A histidine in a target loop, with an arginine nearby, gives this site a polar patch among nonpolar side chains. The target is PTS sugar transporter subunit IIA from Pediococcus acidilactici, and its partner is a 68-residue minibinder.

Target: MVVSSAGVGASQLLAQRLEERFNNSLKVTRILDLATVMKTNLAEKMVVSTIPIYGLKQPVILVSPLLPPEDIQQINHAIISLTKNNHSNSFFNLLDPQLIQIDSVKKSYVTVLEEIVGSLTKQNILVNNPKILEMLVEREKMASTALNAVAIPHIAPNYVQKSAIALWLVPQGVQWLGNTVYVVIFLALTREQVAASREVYKILNRMVENTAFCQQLAQVATASKAMEHIQKFIQKEGD

Starting binder: MSEKLRKQVQKLFREFLEYAEENGKIKLTEEEKEKIRAFIPSKFSLADFIILDIYAQGNMDAIRKFIQ

Computed backbone of the complex, before any changes:
């Protein structure tokens, strides 16, 4: 991370506050003035600045020198985004924490699908079409997408506005027709992403084969913890 | 993928086709059924099923192209 500010003393104070607040997530590698930032090829992933900087390849987070709560939140979002990119696995990149739900209330598989479709429609991932839920339920009736402890509902690409994976964790289990499942993985994939998703399908295969992981994943208390468990699972190479 | 999972995926695809045919969503010739029987045991993975199933929800003729 590079820090840039209008004055040397202000830059050093900002860098100290950033390291105090984010010491597990960020290191301030350099403190540069605007002229030097514009002349230097930066290897750093992010720039935090109290002045506007244009024309850099890196994300520039414009902050007040005192780091009010909204600026802290902007930096946290940028860290999460950079961390996601550093893990390069397309499954993890498609997984959105806002689309991770821990569902501790016993529900039917139809209700779970309704909740997923509602969430994806609100996020502009699916088109707003009331027939989508009917299509998903009819598809499960043809041959349930449940395999072991996992259900993998999915939709035709013409209903998908942008690609995402939604994750519903059901600690008490949900009857997905012939199976009790604990993890529901909804695939909303554009036509291009369907063809480009070899790593997604590899991770799905590993999850279907690992019931113990799926049961542990379903026991997490928050979406953030779910992301941590999945990140560790993906980073473990299959032997 | 494990042999158990392979058999589960094969069963899933057969059930999908049977339901679709019984409900008039596709009509398969006996020749097409033979191609499916020959195709499924040797090469059909979870990825193949998901990809095919995603496209088939938009157009059931995608199944015919997949087995050709």
């Amino acid at each position: 991370m590079v820090v840039s500010s209008a004055g040397v003393g202000a830059s050093q104070l900002l860098a100290q506050r950033l390291e105090e607040r984010f010491n597990n997530s960020l290191k301030v590698t350099r403190i540069l003035d605007l002229a030097t930032v514009m002349k230097t090829n930066l290897a750093e992933k992010m720039v935090v600045s109290t002045i506007p900087i244009y024309g850099l390849k890196q994300p520039v987070i414009l902050v007040s020198p005192l780091l009010p709560p909204e600026d802290i939140q902007q930096i946290n979002h940028a860290i999460i985004s950079l961390t996601k990119n550093n893990h390069s696995n397309s499954f993890f990149n498609l997984l959105d924490p806002q689309l991770i739900q821990i569902d501790s209330v016993k529900k039917s598989y139809v209700t779970v699908l309704e909740e997923i479709v509602g969430s994806l429609t609100k996020q502009n991932i699916l088109v707003n079409n009331p027939k989508i839920l009917e299509m998903l339920v009819e598809r499960e009736k043809m041959a349930s997408t449940a395999l072991n402890a996992v259900a993998i509902p999915h939709i035709a690409p013409n209903y998908v506005q942008k690609s995402a994976i939604a994750l519903w964790l059901v600690p008490q289990g949900v009857q997905w027709l012939g199976n009790t499942v604990y993890v529901v993985i909804f695939l909303a994939l554009t036509r291009e992403q369907v063809a480009a998703s070899r790593e997604v399908y590899k991770i799905l295969n590993r999850m279907v084969e690992n019931t113990a992981f799926c049961q542990q994943l379903a026991q997490v208390a928050t979406a953030s913890k779910a992301m941590e468990h999945i990140q560790k699972f993906i980073q473990k190479e299959g032997d | 993928m494990s042999e158990k999972l392979r058999k589960q995926v094969q069963k899933l695809f057969r059930e999908f086709l049977e339901y679709a045919e019984e409900n008039g969503k596709i009509k398969l010739t006996e020749e097409e059924k033979e191609k499916i029987r020959a195709f499924i045991p040797s090469k059909f993975s979870l990825a193949d099923f998901i990809i095919l199933d995603i496209y088939a929800q938009g157009n059931m003729d995608a199944i015919r192209k997949f087995i050709q």

All structures and binding outcomes here are computed, not measured. Initially, binder helix 3 meets that pair, target His154 and Arg139, while helix 1 lies along target Met142 and Leu147. Each step makes substitutions in the reference, the best design so far, and only improvements carry forward.

## Step 1: Positions 8, 49, 55

Do Gln8→His, Phe49→Glu and Tyr55→Met weaken the interaction?

Result: Yes, predicted binding weakens sharply. Gln8 had hydrogen-bonded to target Asn148, and Tyr55 had rested against target Arg191 and Val194. The variant cannot be placed reliably, leaving the cause unresolved.

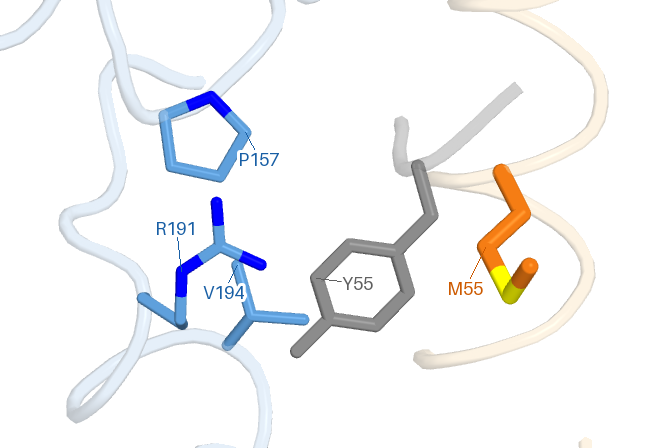
Tyr55→Met, overlaid on the earlier pose, with the old side chain gray, the new orange, and target Pro157, Arg191 and Val194 blue. The close-ups each come from a single predicted structure, whose polar contacts are dashed; only those that persist from model to model count as bonds in the text.

## Step 2: Position 12

Is it true that Leu12→Lys would leave binding unaffected?

Result: No, predicted binding rises. Leucine touched target Ala143; lysine lies against target Leu147 and hydrogen-bonds to the backbone of Ser144 and Ala146. Its amine plausibly suits this loop's carbonyls. Lys12 joins the reference.

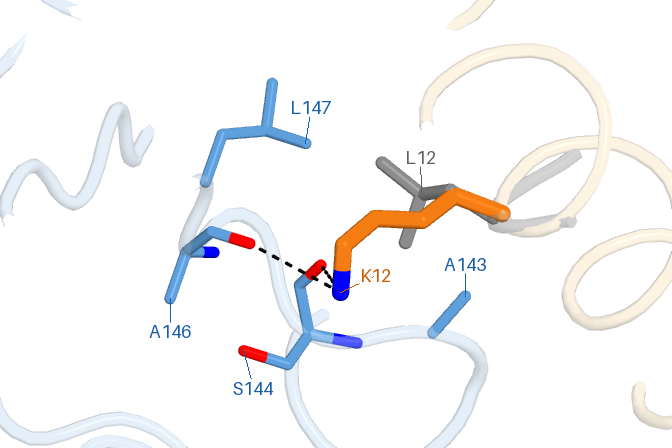
Leu12→Lys beside target Ala143, Ser144, Ala146 and Leu147.

## Step 3: Positions 12, 16, 54

Should combining Lys12→Leu, Phe16→Glu and Ile54→Trp be avoided?

Result: Yes, modelled binding drops steeply, with no dependable pose. Phe16 had covered target Arg139 and Met142, and Ile54 target His154, Pro157 and Val194. Added charge or bulk may disrupt that packing.

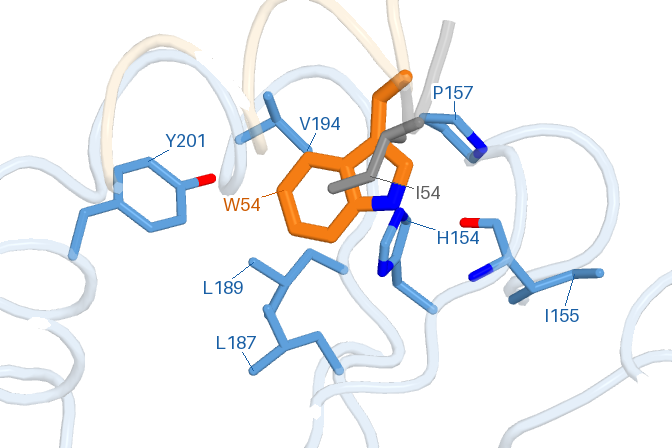
Ile54→Trp among target His154, Pro157 and Val194.

## Step 4: Position 47

What is Ala47→Glu likely to do to binding?

Result: Likely nothing, the prediction says. Both side chains lean on target Tyr201, and the acid gains no partner here. The reference stands.

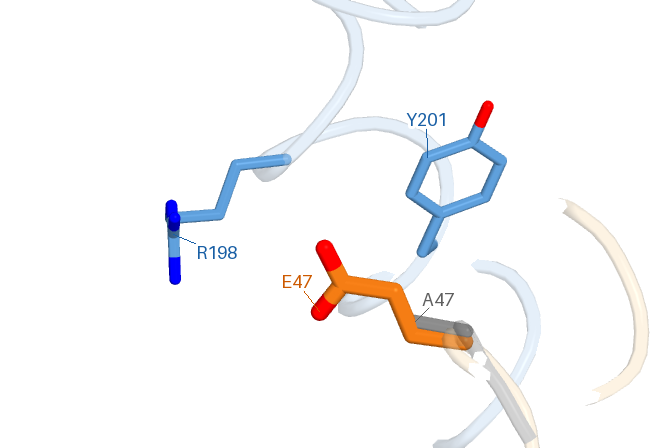
Ala47→Glu near target Arg198 and Tyr201.

## Step 5: Positions 1, 5, 12

Do Met1→Ile, Leu5→Phe and Lys12→Ser weaken the interaction?

Result: Yes, the computed interaction is far weaker, and its geometry uncertain. Phenylalanine may crowd leucine's place against target Leu147, Val208 and Glu209, while serine is probably too short for lysine's backbone bonds.

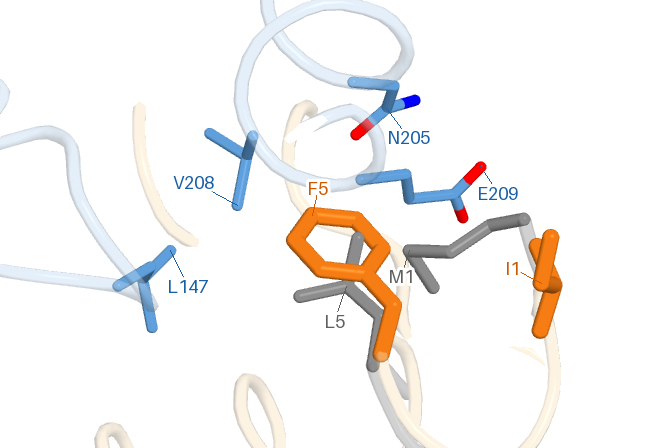
Leu5→Phe and Met1→Ile near target Leu147, Asn205, Val208 and Glu209.

## Step 6: Positions 47, 51, 53

Would Ala47→Glu, Ile51→Val and Asp53→Thr leave binding unaffected?

Result: No, binding is expected to rise, and all three carry forward. Thr53 replaces a salt bridge to target Arg139 with a hydrogen bond and still bonds to target His154. Val51 keeps isoleucine's partners, while binder Gln57 gains a backbone bond to target Ala156. Glu47 alone was neutral, which suggests the other two or the combination.

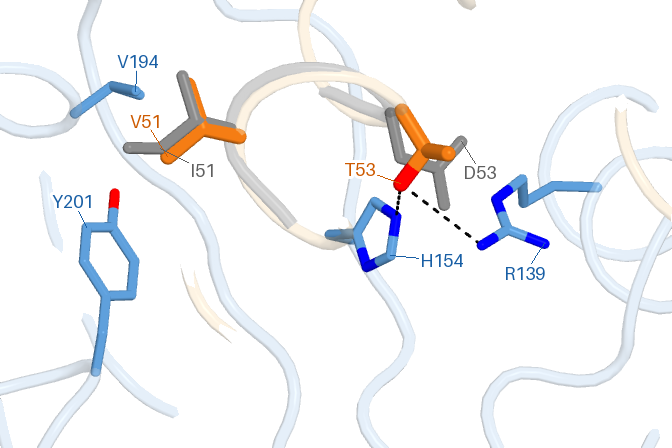
Asp53→Thr and Ile51→Val with target Arg139, His154, Val194 and Tyr201.

## Step 7: Positions 12, 16, 47

Should the set Lys12→Arg, Phe16→His and Glu47→Asp be avoided?

Result: Yes, predicted binding falls heavily. Yet Arg12 keeps the backbone bonds, His16 still meets target Arg139 and Met142, and Asp47 still meets target Tyr201. The contacts do not explain the loss.

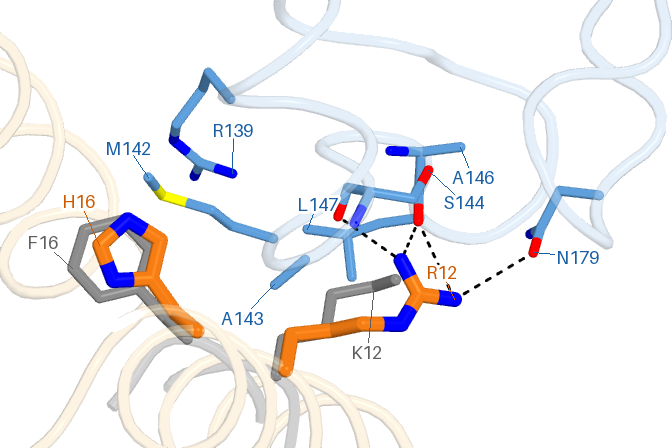
Lys12→Arg and Phe16→His with target Arg139, Met142, Ser144, Ala146 and Asn179.

## Step 8: Positions 43, 49, 65

What are Lys43→Gly, Phe49→Tyr and Lys65→Leu likely to do to binding?

Result: Likely enhance it, as modelled. Phe49 only grazed target Arg139, whereas tyrosine, with its added hydroxyl, hydrogen-bonds to it. That is a plausible cause, though untested alone; the other positions make no lasting target contact. All three enter the reference.

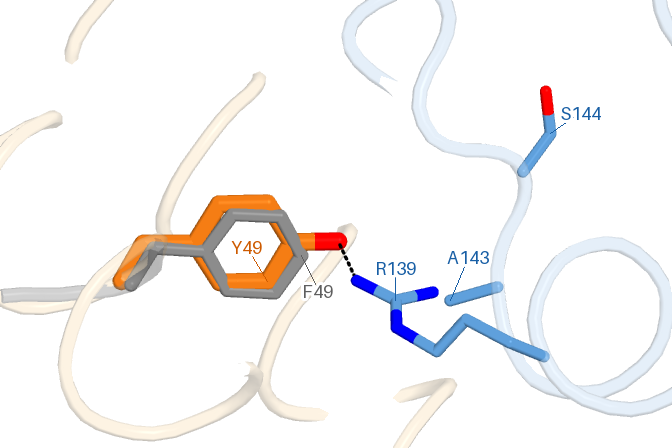
Phe49→Tyr beside target Arg139, Ala143 and Ser144.

## Step 9: Positions 15, 40, 50

Do Glu15→Gln, Ile40→Leu and Ile50→Leu weaken the interaction?

Result: No, the predicted interaction tightens, and all are kept. Their own contacts are unchanged, with Leu50 against target Ile152 and Tyr201. The benefit may be indirect: binder Tyr55 and Gln57 gain backbone hydrogen bonds to target Arg191 and Ile155, respectively.

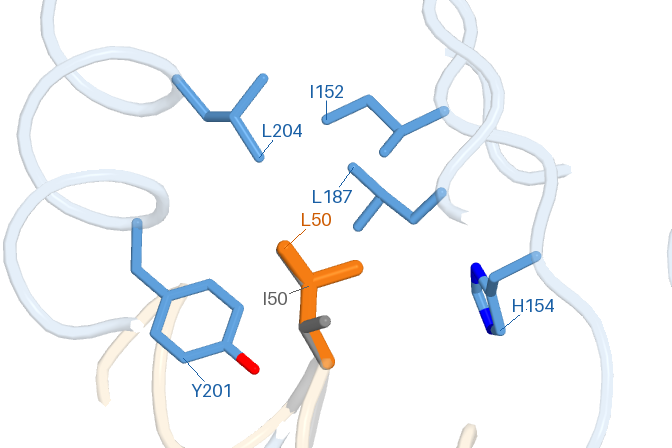
Ile50→Leu near target Ile152 and Tyr201, with the old binder overlaid on the new pose.

## Step 10: Positions 9, 41, 62

Is it true that Val9→Leu, Pro41→Ala and Ala62→Val would leave binding unaffected?

Result: No, computed binding rises, making this the reference. The longer Leu9 settles against target Leu147, which valine only brushed. Val62 skims target Pro52, and Ala41 has no steady target partner. Binder Asp48 and Val51 also gain contact with target Tyr54, so the benefit may be shared.

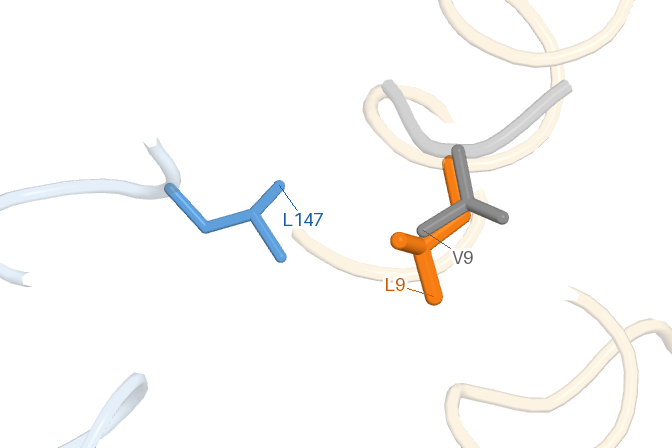
Val9→Leu beside target Leu147.

## Step 11: Positions 12, 46, 57

Should combining Lys12→Glu, Leu46→Ser and Gln57→Arg be avoided?

Result: Yes, predicted binding plunges, and no trustworthy pose emerges. Glutamate cannot donate lysine's hydrogen bonds, serine offers target Leu204 less nonpolar surface, and arginine may not fit where glutamine bonded to the backbone of target His154 and Ala156. Any could contribute.

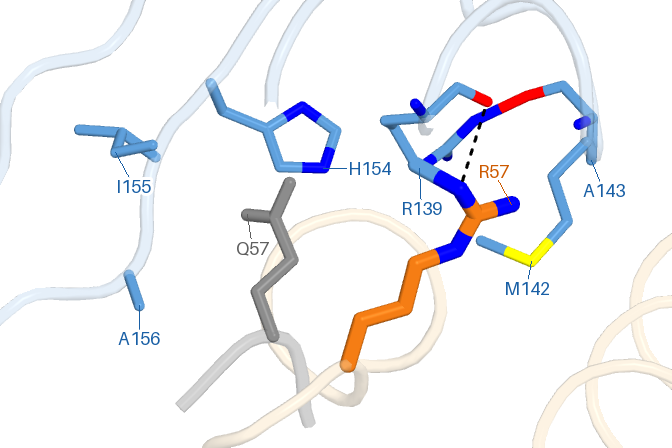
Gln57→Arg near target Arg139, His154, Ile155 and Ala156.

## Step 12: Positions 20, 50, 54

What are Ala20→Arg, Leu50→Phe and Ile54→Asp likely to do to binding?

Result: Likely diminish it greatly, by prediction. Arg20 remains peripheral and Phe50 touches more of the target, but Asp54 loses target Pro157 and Val194. Putting charge beside that nonpolar patch is probably costly, though phenylalanine's bulk could also matter.

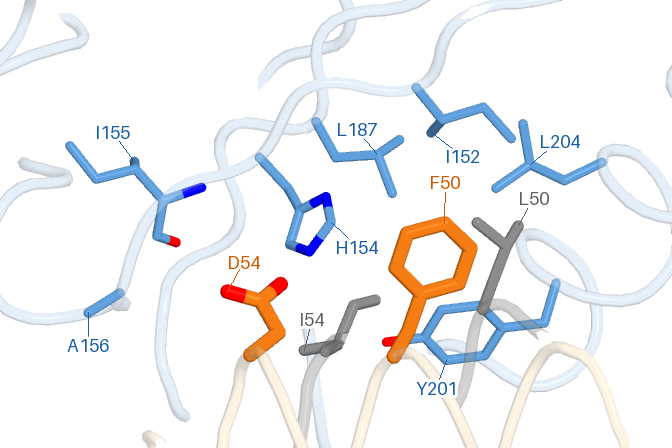
Ile54→Asp and Leu50→Phe among target Ile152, His154, Leu187 and Tyr201.

## Step 13: Position 47

Does Glu47→Ser weaken the interaction?

Result: No, the modelled interaction is essentially unaffected. By now Glu47 forms a salt bridge with target Arg198 and touches target Tyr54. Serine loses both while keeping target Tyr201, so those extras appear dispensable. Glu47 stays.

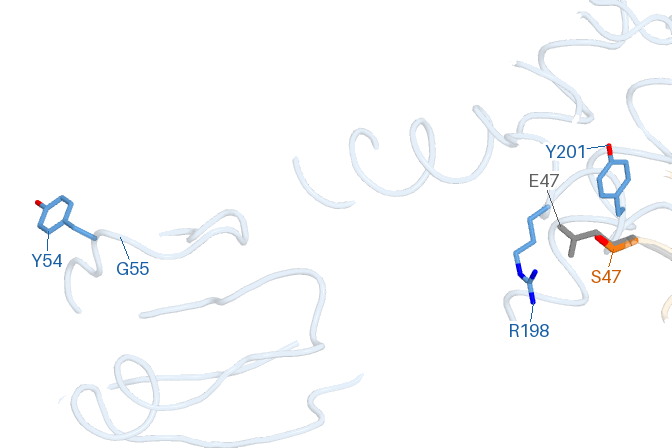
Glu47→Ser near target Tyr54, Arg198 and Tyr201.

## Step 14: Positions 1, 53, 55

Would Met1→Tyr, Thr53→Trp and Tyr55→Leu leave binding unaffected?

Result: No, expected binding drops sharply. Tyr1 scarcely reaches methionine's partner, target Asn205. Trp53 loses the hydrogen bond to target His154, and Leu55 gives up target Pro52 and Arg191. Tryptophan's packing apparently cannot make up for these losses.

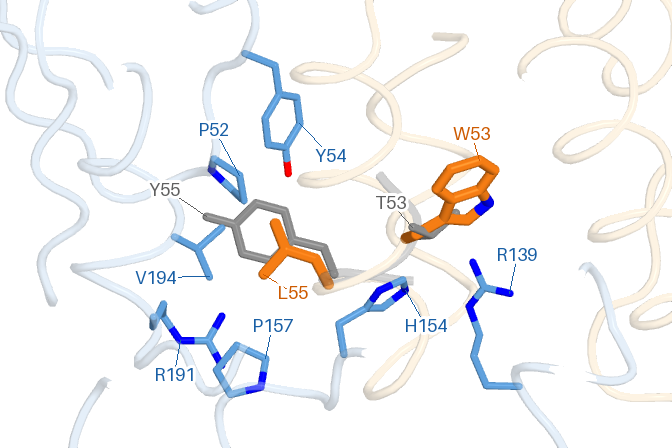
Tyr55→Leu and Thr53→Trp with target Pro52, Arg139, His154 and Arg191.

## Step 15: Position 12

Should Lys12→Leu be avoided?

Result: Not necessarily; it is predicted to be neutral. Leucine abandons the backbone bonds and returns to target Ala143. Lysine's earlier advantage thus seems to depend on context, perhaps fading as other contacts accumulate. The reference keeps Lys12.

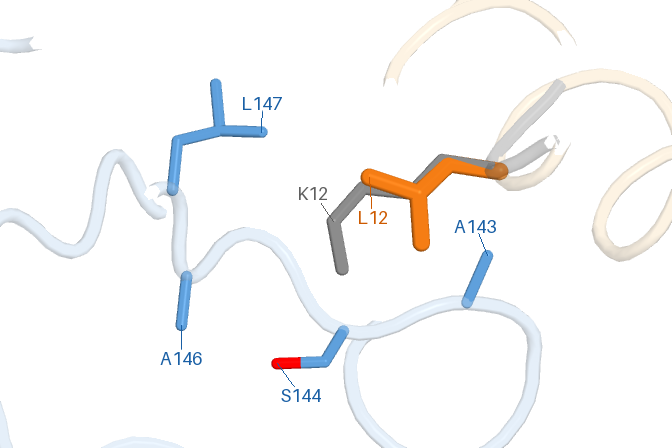
Lys12→Leu beside target Ala143, Ser144, Ala146 and Leu147.

## Step 16: Positions 12, 47, 50

What are Lys12→Glu, Glu47→Gln and Leu50→Trp likely to do to binding?

Result: Likely diminish it severely, as computed. Glu12 loses the backbone bonds and Gln47 the salt bridge, but each loss was tolerated before. Suspicion falls instead on an acid near the target loop's carbonyls, or on bulky Trp50, which reaches target Leu147 and Asn205 and may displace binder helix 1.

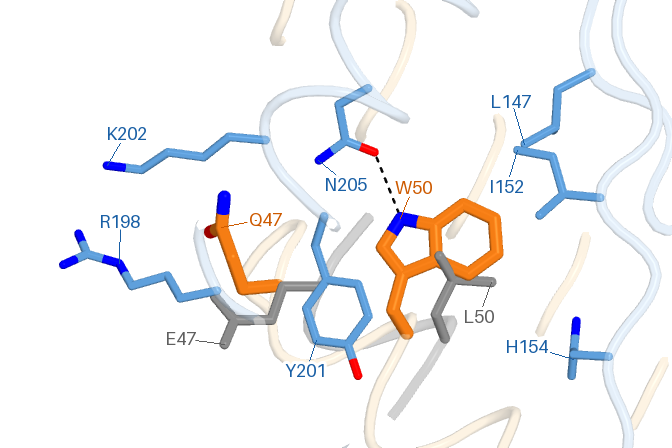
Leu50→Trp and Glu47→Gln with target Leu147, Arg198, Tyr201 and Asn205.

## Step 17: Positions 19, 51, 57

Do Tyr19→Leu, Val51→Tyr and Gln57→His weaken the interaction?

Result: Yes, predicted binding weakens greatly. Leu19 loses target Glu138 and Lys141, Tyr51 loses target Tyr54 and Tyr201, and His57 lacks the backbone bonds to target His154 and Ala156. No single substitution can be blamed.

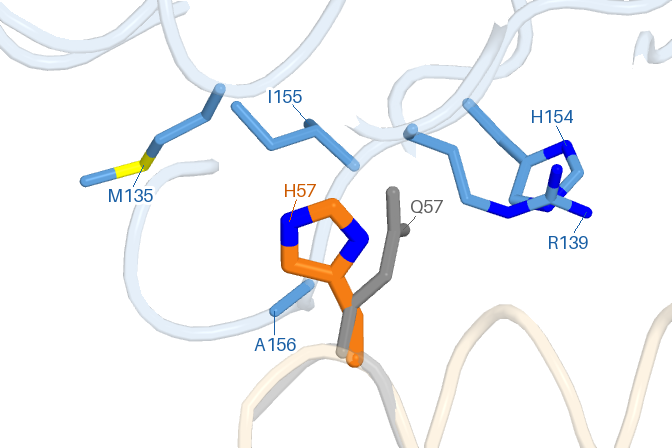
Gln57→His near target Arg139, His154 and Ala156.

## What does this target want?

The best design comes from step 10 and is predicted to bind far better than the start.

Final binder: MSEKLRKQLQKKFRQFLEYAEENGKIKLTEEEKEKIRAFLASGFSLEDYLVLTIYAQGNMDVIRLFIQ

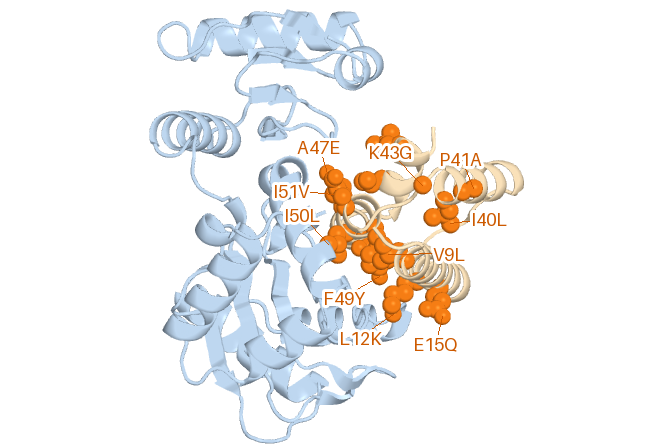
The final complex, with the target pale blue, the binder pale orange and side chains changed from the start as orange spheres.

On binder helix 3, the predictions favor hydrogen-bonding side chains at the polar patch: Tyr49 for target Arg139, Thr53 for target His154, and Gln57 for the adjoining backbone. Beside them, they favor moderately sized aliphatic residues, binder Leu50, Val51 and Ile54, across target Tyr201, Val194 and Pro157, with binder Tyr55 reaching target Arg191.

On helix 1, they favor Leu5 and Leu9 against target Val208 and Leu147, and aromatic Phe16 and Tyr19 around target Met142. Binder position 12 ultimately accepts lysine or leucine, and position 47 glutamate or serine.

They disfavor combinations that put acids at binder positions 12, 16 or 54, put large rings at 50, 51, 53 or 54, or replace Tyr55 or Gln57. Because those substitutions came in groups, each individual warning remains an inference.